The target was phosphoglycolate phosphatase from Sulfuracidifex.

Target sequence: MKLAVWLDGVIYRIKLDEKLYEIYKNGSREIPSPPSAELHPDYGVLRKYERDMAILSPFSEEDTGKLVEIARLRPSFVISNSGKTKPSIEPYKRLFEVSGWDPLDVVSLGSSPLDLLSSRFYDSRVRVLCVNRGERCDRYSPTFVIDELNDMERALKVLRVI

Starting minibinder sequence: SFEEDAQRLAEIAEERGISLSIDQRRALVAILLYEKDQGEDPLEELEDPEGREQFANIFVNAEFVEEDDEEAKEELLDLLREFVRKYFQ

In silico complex, binder last:
């Protein structure tokens, strides 16, 4: 099983959907700077999966690198924003190009509607696990919903991917 | 419900000779739902020249249509406008 995790909502307490959607809708190539934000208290659960994990980020390569370093995570892949990000297909297109992963082996972990839209625009065979961070990704028909990352292992077993 | 909206969109598309994959119809419904959740009026946007251009950009970015295929853009715009007017208010 491979895991694709969004940095800005799942790992950090960052809510950027409104701005990212405006960038997307206007066809802009703007890359936002991350606001000052805290890590979610349950993010450390992700360390268990680091060897088979990719981090997806709406921020530049430089800013993404700093945020990943602060989180002390060592994912196998990091996909940063080069002018096109969620809800476009670009993050997942780039991930599968560089990783060689099979979409059928991937569970994507998101917290916002744009996270689900991005994977769904690319390939609906990517399963989407929605963590409830108050952004209502549950409204967008995810594969499964959890209230916190501590429930992730149980969810992965229910989905029969571990 | 989300799935009922996606099925309805696909049915209207078929009547217009437009084939929408499962991924395409779910993505389009999700965009429309997101618009409403942000307090926007998708029908008003799909009737306004600027709003229509923004939605056409979405279609191109999602690779539903080619950037230079104005006819395909107009077909999807008119489809979405009809769907929103009839079923998504």
């Amino acid at each position: 099983m491979k895991l694709a995790v969004w940095l800005d909502g799942v790992i950090y307490r960052i809510k950027l959907d409104e701005k990212l959607y405006e960038i997307y809708k206007n066809g802009s190539r703007e890359i936002p700077s991350p606001p000052s934000a805290e890590l979610h208290p349950d993010y450390g659960v992700l360390r268990k999966y680091e060897r088979d994990m990719a981090i997806l980020s709406p921020f530049s390569e430089e800013d993404t690198g700093k945020l990943v370093e602060i989180a002390r995570l060592r994912p196998s892949f990091v996909i940063s924003n080069s002018g096109k990000t969620k809800p476009s297909i670009e993050p997942y297109k780039r991930l599968f190009e560089v990783s060689g992963w099979d979409p059928l082996d991937v569970v994507s972990l998101g917290s916002s509607p744009l996270d689900l839209l991005s994977s769904r625009f690319y390939d609906s065979r990517v399963r989407v696990l929605c963590v409830n961070r108050g952004e209502r990704c549950d409204r967008y028909s995810p594969t499964f919903v959890i209230d916190e990352l501590n429930d992730m292992e149980r969810a992965l077993k229910v989905l029969r991917v571990i | 419900s989300f799935e009922e909206d996606a099925q309805r969109l696909a049915e209207i598309a078929e009547e217009r000779g437009i084939s929408l994959s499962i991924d395409q119809r779910r993505a389009l419904v999700a965009i429309l739902l997101y618009e409403k959740d942000q307090g926007e009026d998708p029908l008003e946007e799909l009737e306004d020249p600027e709003g229509r251009e923004q939605f056409a950009n979405i279609f191109v970015n999602a690779e539903f249509v080619e950037e230079d295929d104005e006819e395909a853009k107009e077909e999807l715009l008119d489809l979405l406008r009809e769907f929103v007017r009839k079923y998504f208010q």

All structures and outcomes below were computed from models of the binding interface, and none was measured.

The first design combined Glu3→Ala and Asp23→Glu. Binder Glu3, in helix 1, had only grazed target Ser141. Binder Asp23, in helix 2, had rested against target Ser124 and hydrogen-bonded to its backbone and side chain, close to the like charge of target Asp123. When the pair was introduced, predicted binding was left essentially unchanged, and the starting sequence remained the baseline, the best design so far. Ala3 made no lasting contact, while Glu23 lost the hydrogen bonds and stayed near the negative charge. The contacts did not explain why that loss was tolerated.

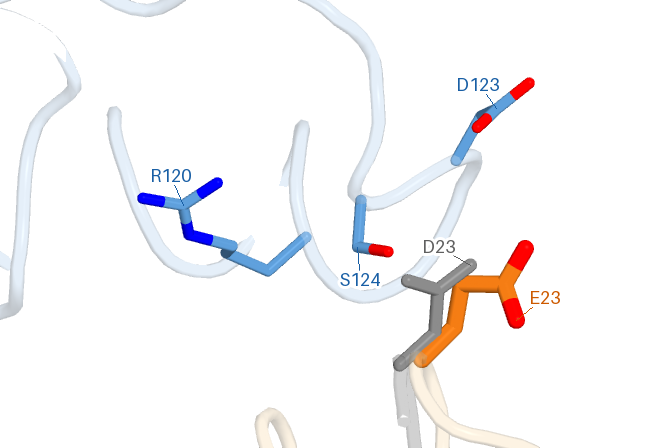
Asp23→Glu, with the old side chain in gray, the new one in orange, and target Arg120, Asp123 and Ser124 in blue. In every panel, a dashed line is a polar contact in that particular model; some don't hold up in repeat predictions, and the text doesn't count them.

Val84→Ala changed a residue in binder helix 5 that had no persistent contact with the target. Relative to the baseline, it gave an equivalent predicted binder and was not kept. Ala84 also stayed clear of the target, which probably explained the lack of effect.

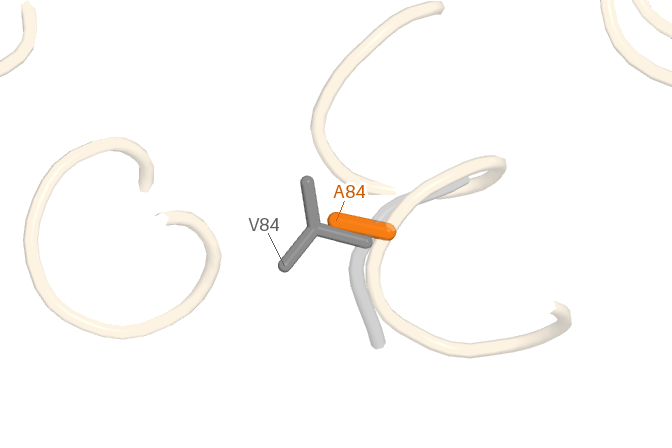
Val84→Ala, with no target residue near enough to be drawn.

Arg26→His, Ala27→Asp and Glu63→Asp came together. Binder Arg26 had leaned on the similarly charged target Arg120, and Ala27 on target Phe121. Glu63, in a binder loop, had touched target Ile89 and formed a salt bridge with target Lys93. Owing to these mutations, the modelled complex weakened, and they were dropped. His26 only brushed target Phe121, Asp27 lay against that ring, and Asp63 lost its hold on the target. Binder Ala30 gained contact with the ring, but Ala62 and Phe64 lost it. A carboxylate against a nonpolar surface and a broken salt bridge were both plausible costs, though neither was isolated.

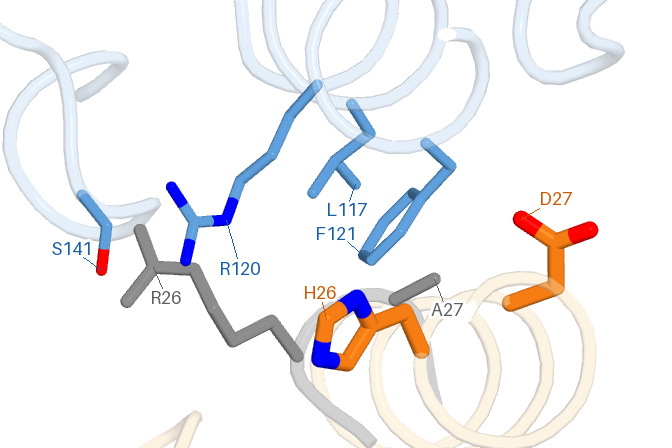
Ala27→Asp and Arg26→His with target Leu117, Arg120, Phe121 and Ser141.

Asn61→Asp altered a residue in binder helix 4 that had rested on target Tyr24. The mutation was predicted to be beneficial for binding, and this design became the baseline. Asp61 kept that contact, touched target Ser88, hydrogen-bonded to both residues and formed a salt bridge with target Lys84. Since aspartate is nearly the same size as asparagine, the gain probably came from placing a negative charge beside a lysine and two hydroxyl donors.

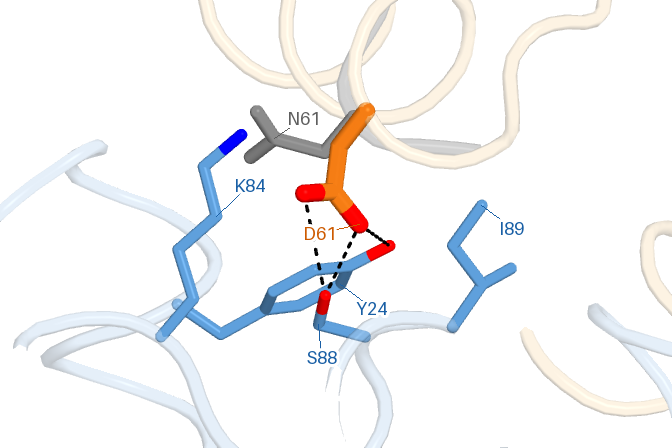
Asn61→Asp with target Tyr24, Lys84, Ser88 and Ile89.

The next design carried Asp23→Ser, Ala30→Ile and Phe64→Ile. Binder Asp23 had hydrogen-bonded to target Ser124 beside target Asp123, Ala30 had touched target Leu117, and the loop residue Phe64 had touched target Phe121. With these mutations made, binding was expected to be better, and all three entered the baseline. Ser23 kept both hydrogen bonds without the negative charge, Ile30 reached target Tyr140 as well as Leu117, and Ile64 had no stable partner. Binder Ala27 replaced Arg26 against target Arg120. Less repulsion and fuller nonpolar packing may both have helped, but their shares could not be separated.

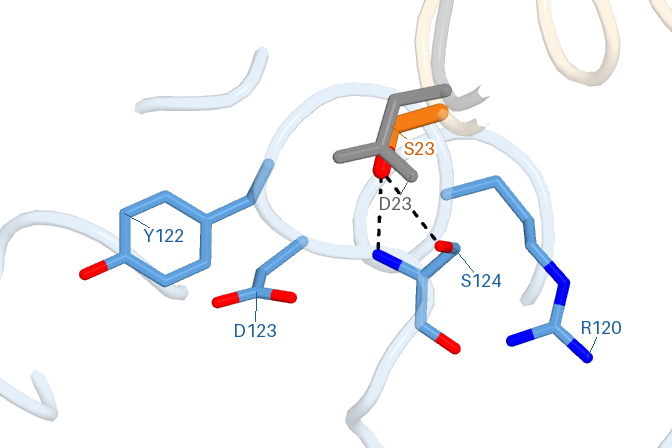
Asp23→Ser with target Arg120, Tyr122, Asp123 and Ser124.

Ala27→Gln enlarged a binder side chain that had sat against target Arg120 and Phe121. The variant showed greatly reduced predicted binding and was set aside. Gln27 retained only the Phe121 contact, binder Ser23 lost both hydrogen bonds to target Ser124, and binder Ala62 came off target Phe121. The site seemed too tight to accept glutamine without disturbing nearby contacts, which would also fit the earlier design containing Asp27.

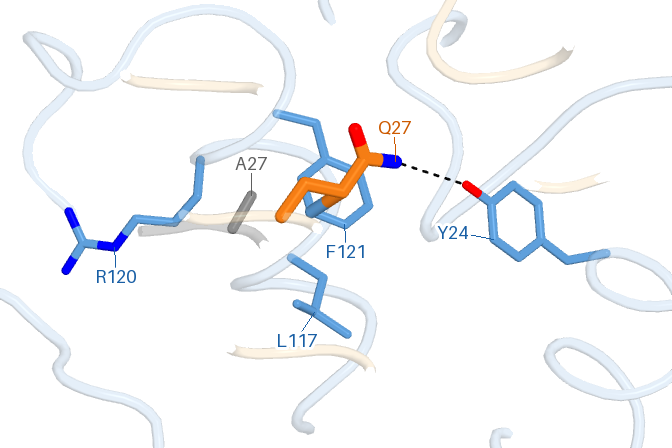
Ala27→Gln with target Tyr24, Leu117, Arg120 and Phe121.

Asp37→Pro replaced a residue in binder helix 2 that had formed a salt bridge with target Arg139 and a hydrogen bond with target Tyr140. When it was introduced, predicted binding was severely weakened, so the baseline stood. Pro37 made no lasting contact, and the binder shifted on the target. Proline removed the carboxylate and, lacking a backbone amide hydrogen, may also have distorted the helix.

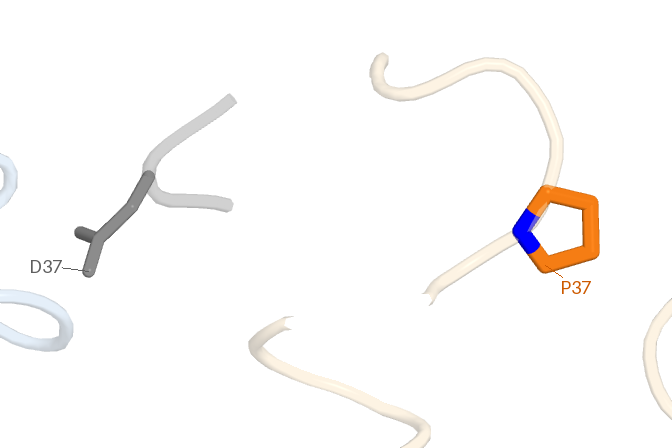
Asp37→Pro, with the old binder laid onto the new pose and no target residue near enough to be drawn.

Phe2→Ile was paired with Ile31→Asn. Binder Phe2 had touched target Ser141, and Ile31, in helix 2, had lain among target Tyr21, Leu117 and Phe121. Relative to the baseline, the pair made a better predicted binder, and both were carried forward. Ile2 now met target Tyr140, while Asn31 hydrogen-bonded to target Tyr21 and still touched the other two residues. Binder Asn57 gained a hydrogen bond to the backbone of target Lys25, and binder Ile58 reached target Phe121. An amide may have suited the tyrosine hydroxyl bordering this nonpolar patch, although neither mutation was tested alone.

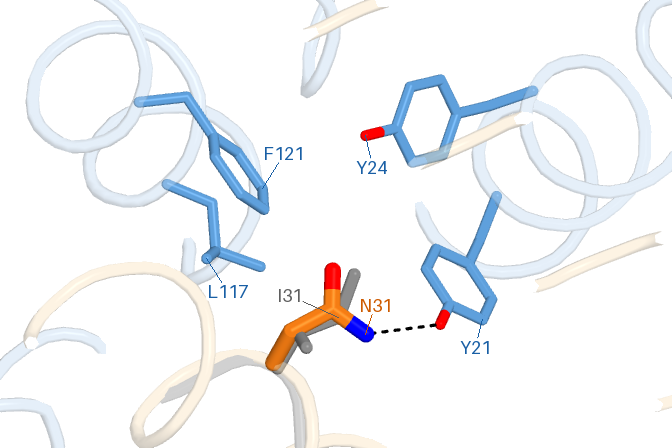
Ile31→Asn with target Tyr21, Tyr24, Leu117 and Phe121.

Ile22→Glu and Ala27→Gly both fell in binder helix 2, where Ile22 had grazed target Ser124 and Ala27 had rested on target Arg120 and Phe121. The pair was predicted to be neutral for binding and was not kept. Glu22 remained peripheral, and Gly27 only skimmed target Leu117 and Phe121. Binder Ile30 traded target Leu116 for Arg120, perhaps making up for the missing methyl group.

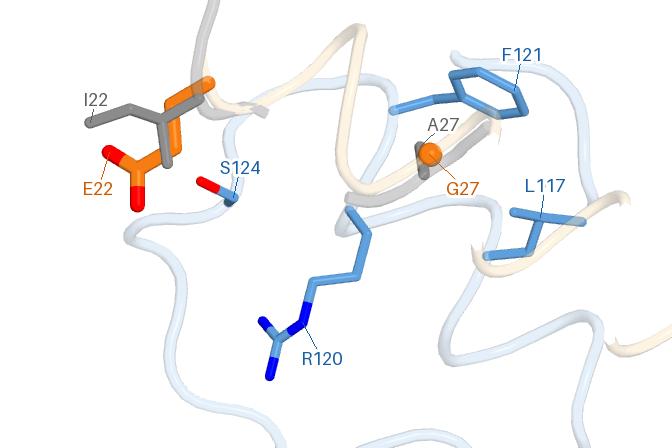
Ala27→Gly and Ile22→Glu with target Leu117, Arg120, Phe121 and Ser124.

Ser23→Ala came with Ile30→Phe. Binder Ser23 had touched target Asp123 and hydrogen-bonded to target Ser124, while Ile30 had fitted against target Leu116, Leu117 and Tyr140. With both mutations made, binding was expected to be far poorer, and the baseline was retained. Ala23 lost the hydrogen bonds. Phe30 added a contact with target Arg120, but binder Leu33 came away from target Arg139. The missing hydroxyl, the bulky ring or both could have been responsible.

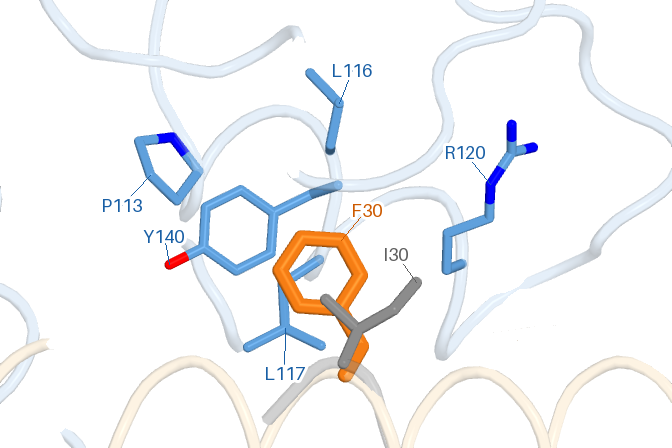
Ile30→Phe with target Pro113, Leu116, Leu117, Arg120 and Tyr140.

Another design combined Arg26→Leu, Ala27→Gly and Gln54→Asp. Binder Arg26 had been near target Arg120, and Ala27 against target Arg120 and Phe121. Gln54, in binder helix 4, had touched target Lys25 and hydrogen-bonded to target Asn26. The variant showed sharply reduced computed binding and was discarded. The binder adopted a different pose, with Leu26 on target Tyr140 and neither Gly27 nor Asp54 engaged. Because Gly27 had been tolerated earlier, the other mutations or the combination were the likelier cause.

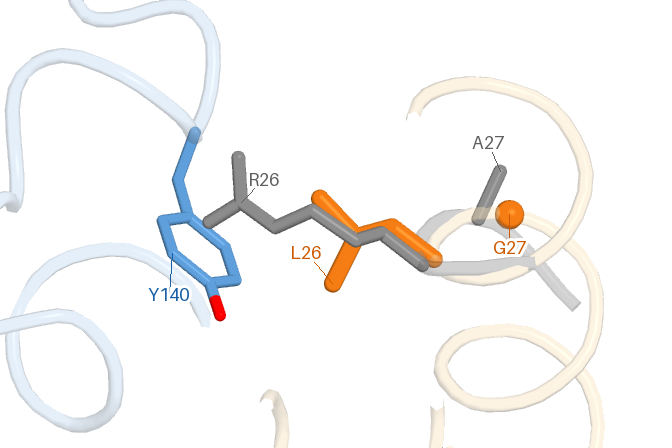
Arg26→Leu and Ala27→Gly with target Tyr140, the old binder laid onto the new pose.

Ala27→Gly was next paired with Lys86→Glu. Binder Ala27 had contacted target Arg120 and Phe121, whereas Lys86, in helix 5, had no regular target partner. When these were introduced, predicted binding stayed about the same, as did the baseline sequence. Glu86 remained unengaged, Gly27 made only glancing contacts, and binder Ile30 again traded target Leu116 for Arg120. Binder Ser23 lost its hydrogen bond to the side chain of target Ser124, but binder Arg26 supplied one, possibly compensating.

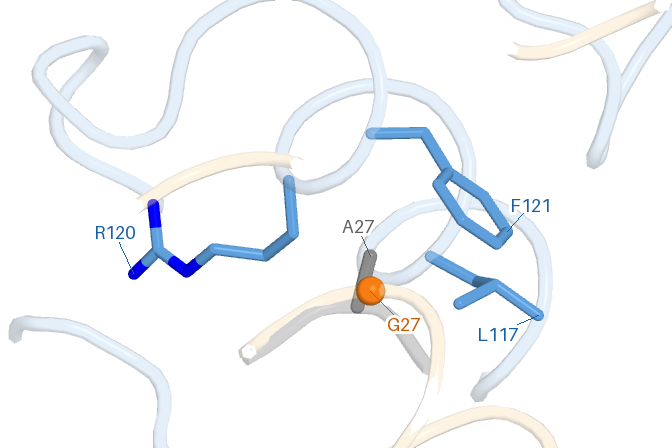
Ala27→Gly with target Leu117, Arg120 and Phe121.

Ala27→Gly with Leu79→Ala removed the same methyl group from beside target Arg120 and Phe121 and shortened a residue in binder helix 5 that lay outside the interface. Relative to the baseline, this made an equivalent predicted binder, which was not adopted. Ala79 found no partner, the rearrangements around Gly27 recurred, and binder Ile2 lost contact with target Tyr140. Neighbouring side chains again appeared to accommodate glycine.

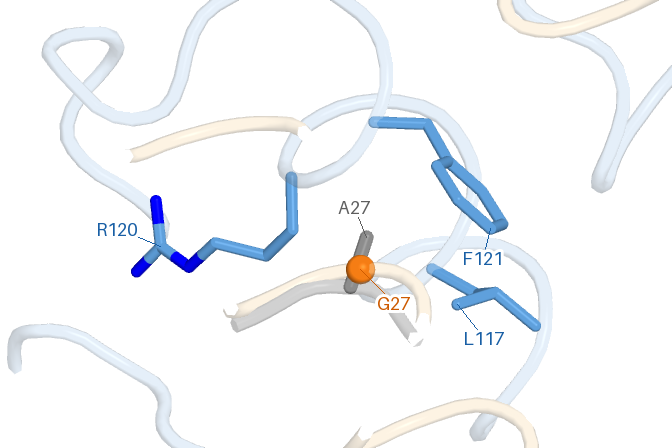
Ala27→Gly beside target Leu117, Arg120 and Phe121.

Ile30→Phe was then made alone, at the binder position that had touched target Leu116, Leu117 and Tyr140. It was predicted to be strongly detrimental to binding, and Ile30 was retained. Phe30 lost target Leu116, kept the other two and reached target Arg120 and Ser141. The ring was thus enough for a large predicted loss even with binder Ser23 present. The contacts did not show why, but a broad, rigid ring may have fitted less well than a branched aliphatic chain.

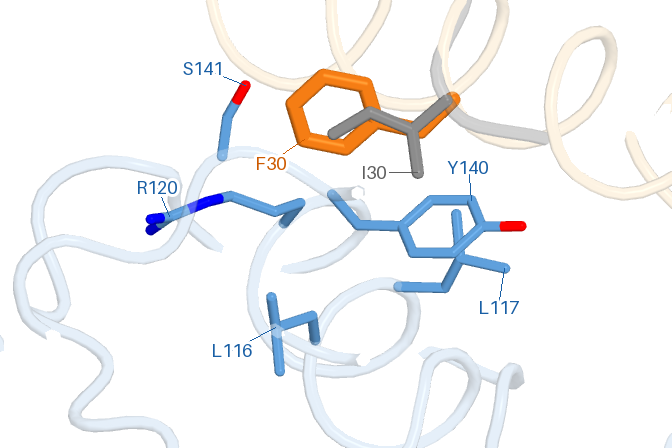
Ile30→Phe with target Leu116, Leu117, Arg120, Tyr140 and Ser141.

Ile58→Val trimmed a residue in binder helix 4 that had rested on target Tyr24 and Phe121. With this mutation made, binding was expected to be comparable, and the baseline kept Ile58. Val58 held both aromatic contacts and also touched target Lys25, suggesting that either branched side chain could cover this surface.

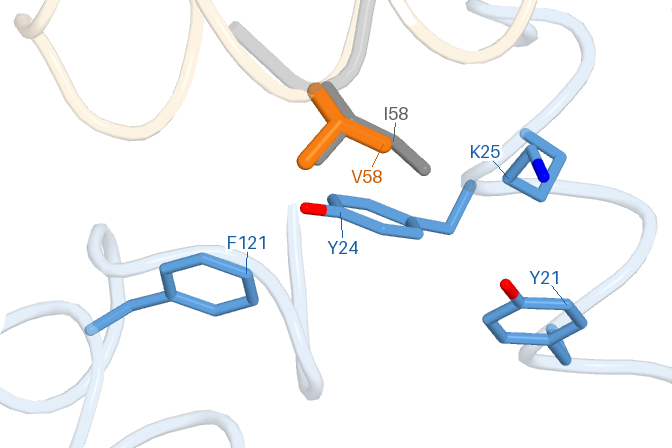
Ile58→Val with target Tyr21, Tyr24, Lys25 and Phe121.

The best design overall carried Phe2→Ile, Asp23→Ser, Ala30→Ile, Ile31→Asn, Asn61→Asp and Phe64→Ile. It was predicted to bind far better than the starting minibinder, and its interface was modelled with confidence.

Final sequence: SIEEDAQRLAEIAEERGISLSISQRRALVINLLYEKDQGEDPLEELEDPEGREQFANIFVDAEIVEEDDEEAKEELLDLLREFVRKYFQ

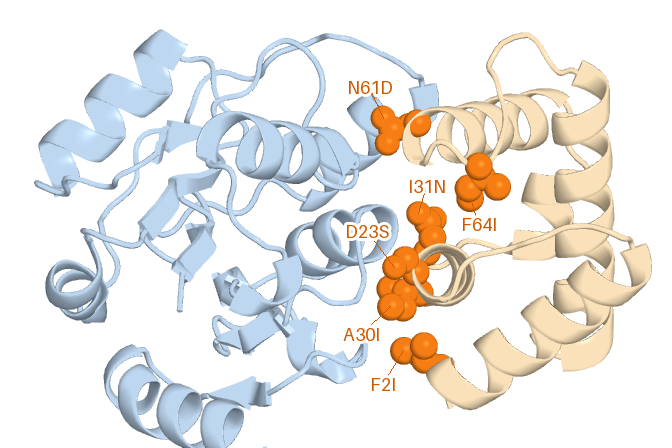
The whole final complex, with the target in pale blue, the binder in pale orange and the side chains that differ from the start as orange spheres.

The predictions favored a binder that laid helix 2 across target Leu116, Leu117, Phe121 and Tyr140 with closely sized side chains: alanine or glycine at binder position 27 and isoleucine at 30. Small neutral hydrogen-bonding groups flanked this patch, with binder Ser23 at target Ser124 and Asn31 at target Tyr21, although these two and Ile30 each arrived alongside other mutations. In helix 4, isoleucine or valine at position 58 suited target Tyr24 and Phe121.

The models also favored acidic binder residues facing the target's basic ones. Single mutations supported binder Asp61 at target Lys84 and binder Asp37 at target Arg139, while the case for Glu63 at target Lys93 was less direct. Binder Glu35 and Glu45 paired with target Lys25, and binder Leu33 and Tyr34 lay against target Tyr140, but these four were never varied.

The predictions argued against glutamine at binder position 27, phenylalanine at 30 and proline at 37. Combined mutations also cast doubt on aspartate at 27, on shortening Glu63 and on replacing Arg26 or Gln54. Designs with mutations in helix 5, away from the interface, brought no predicted gain.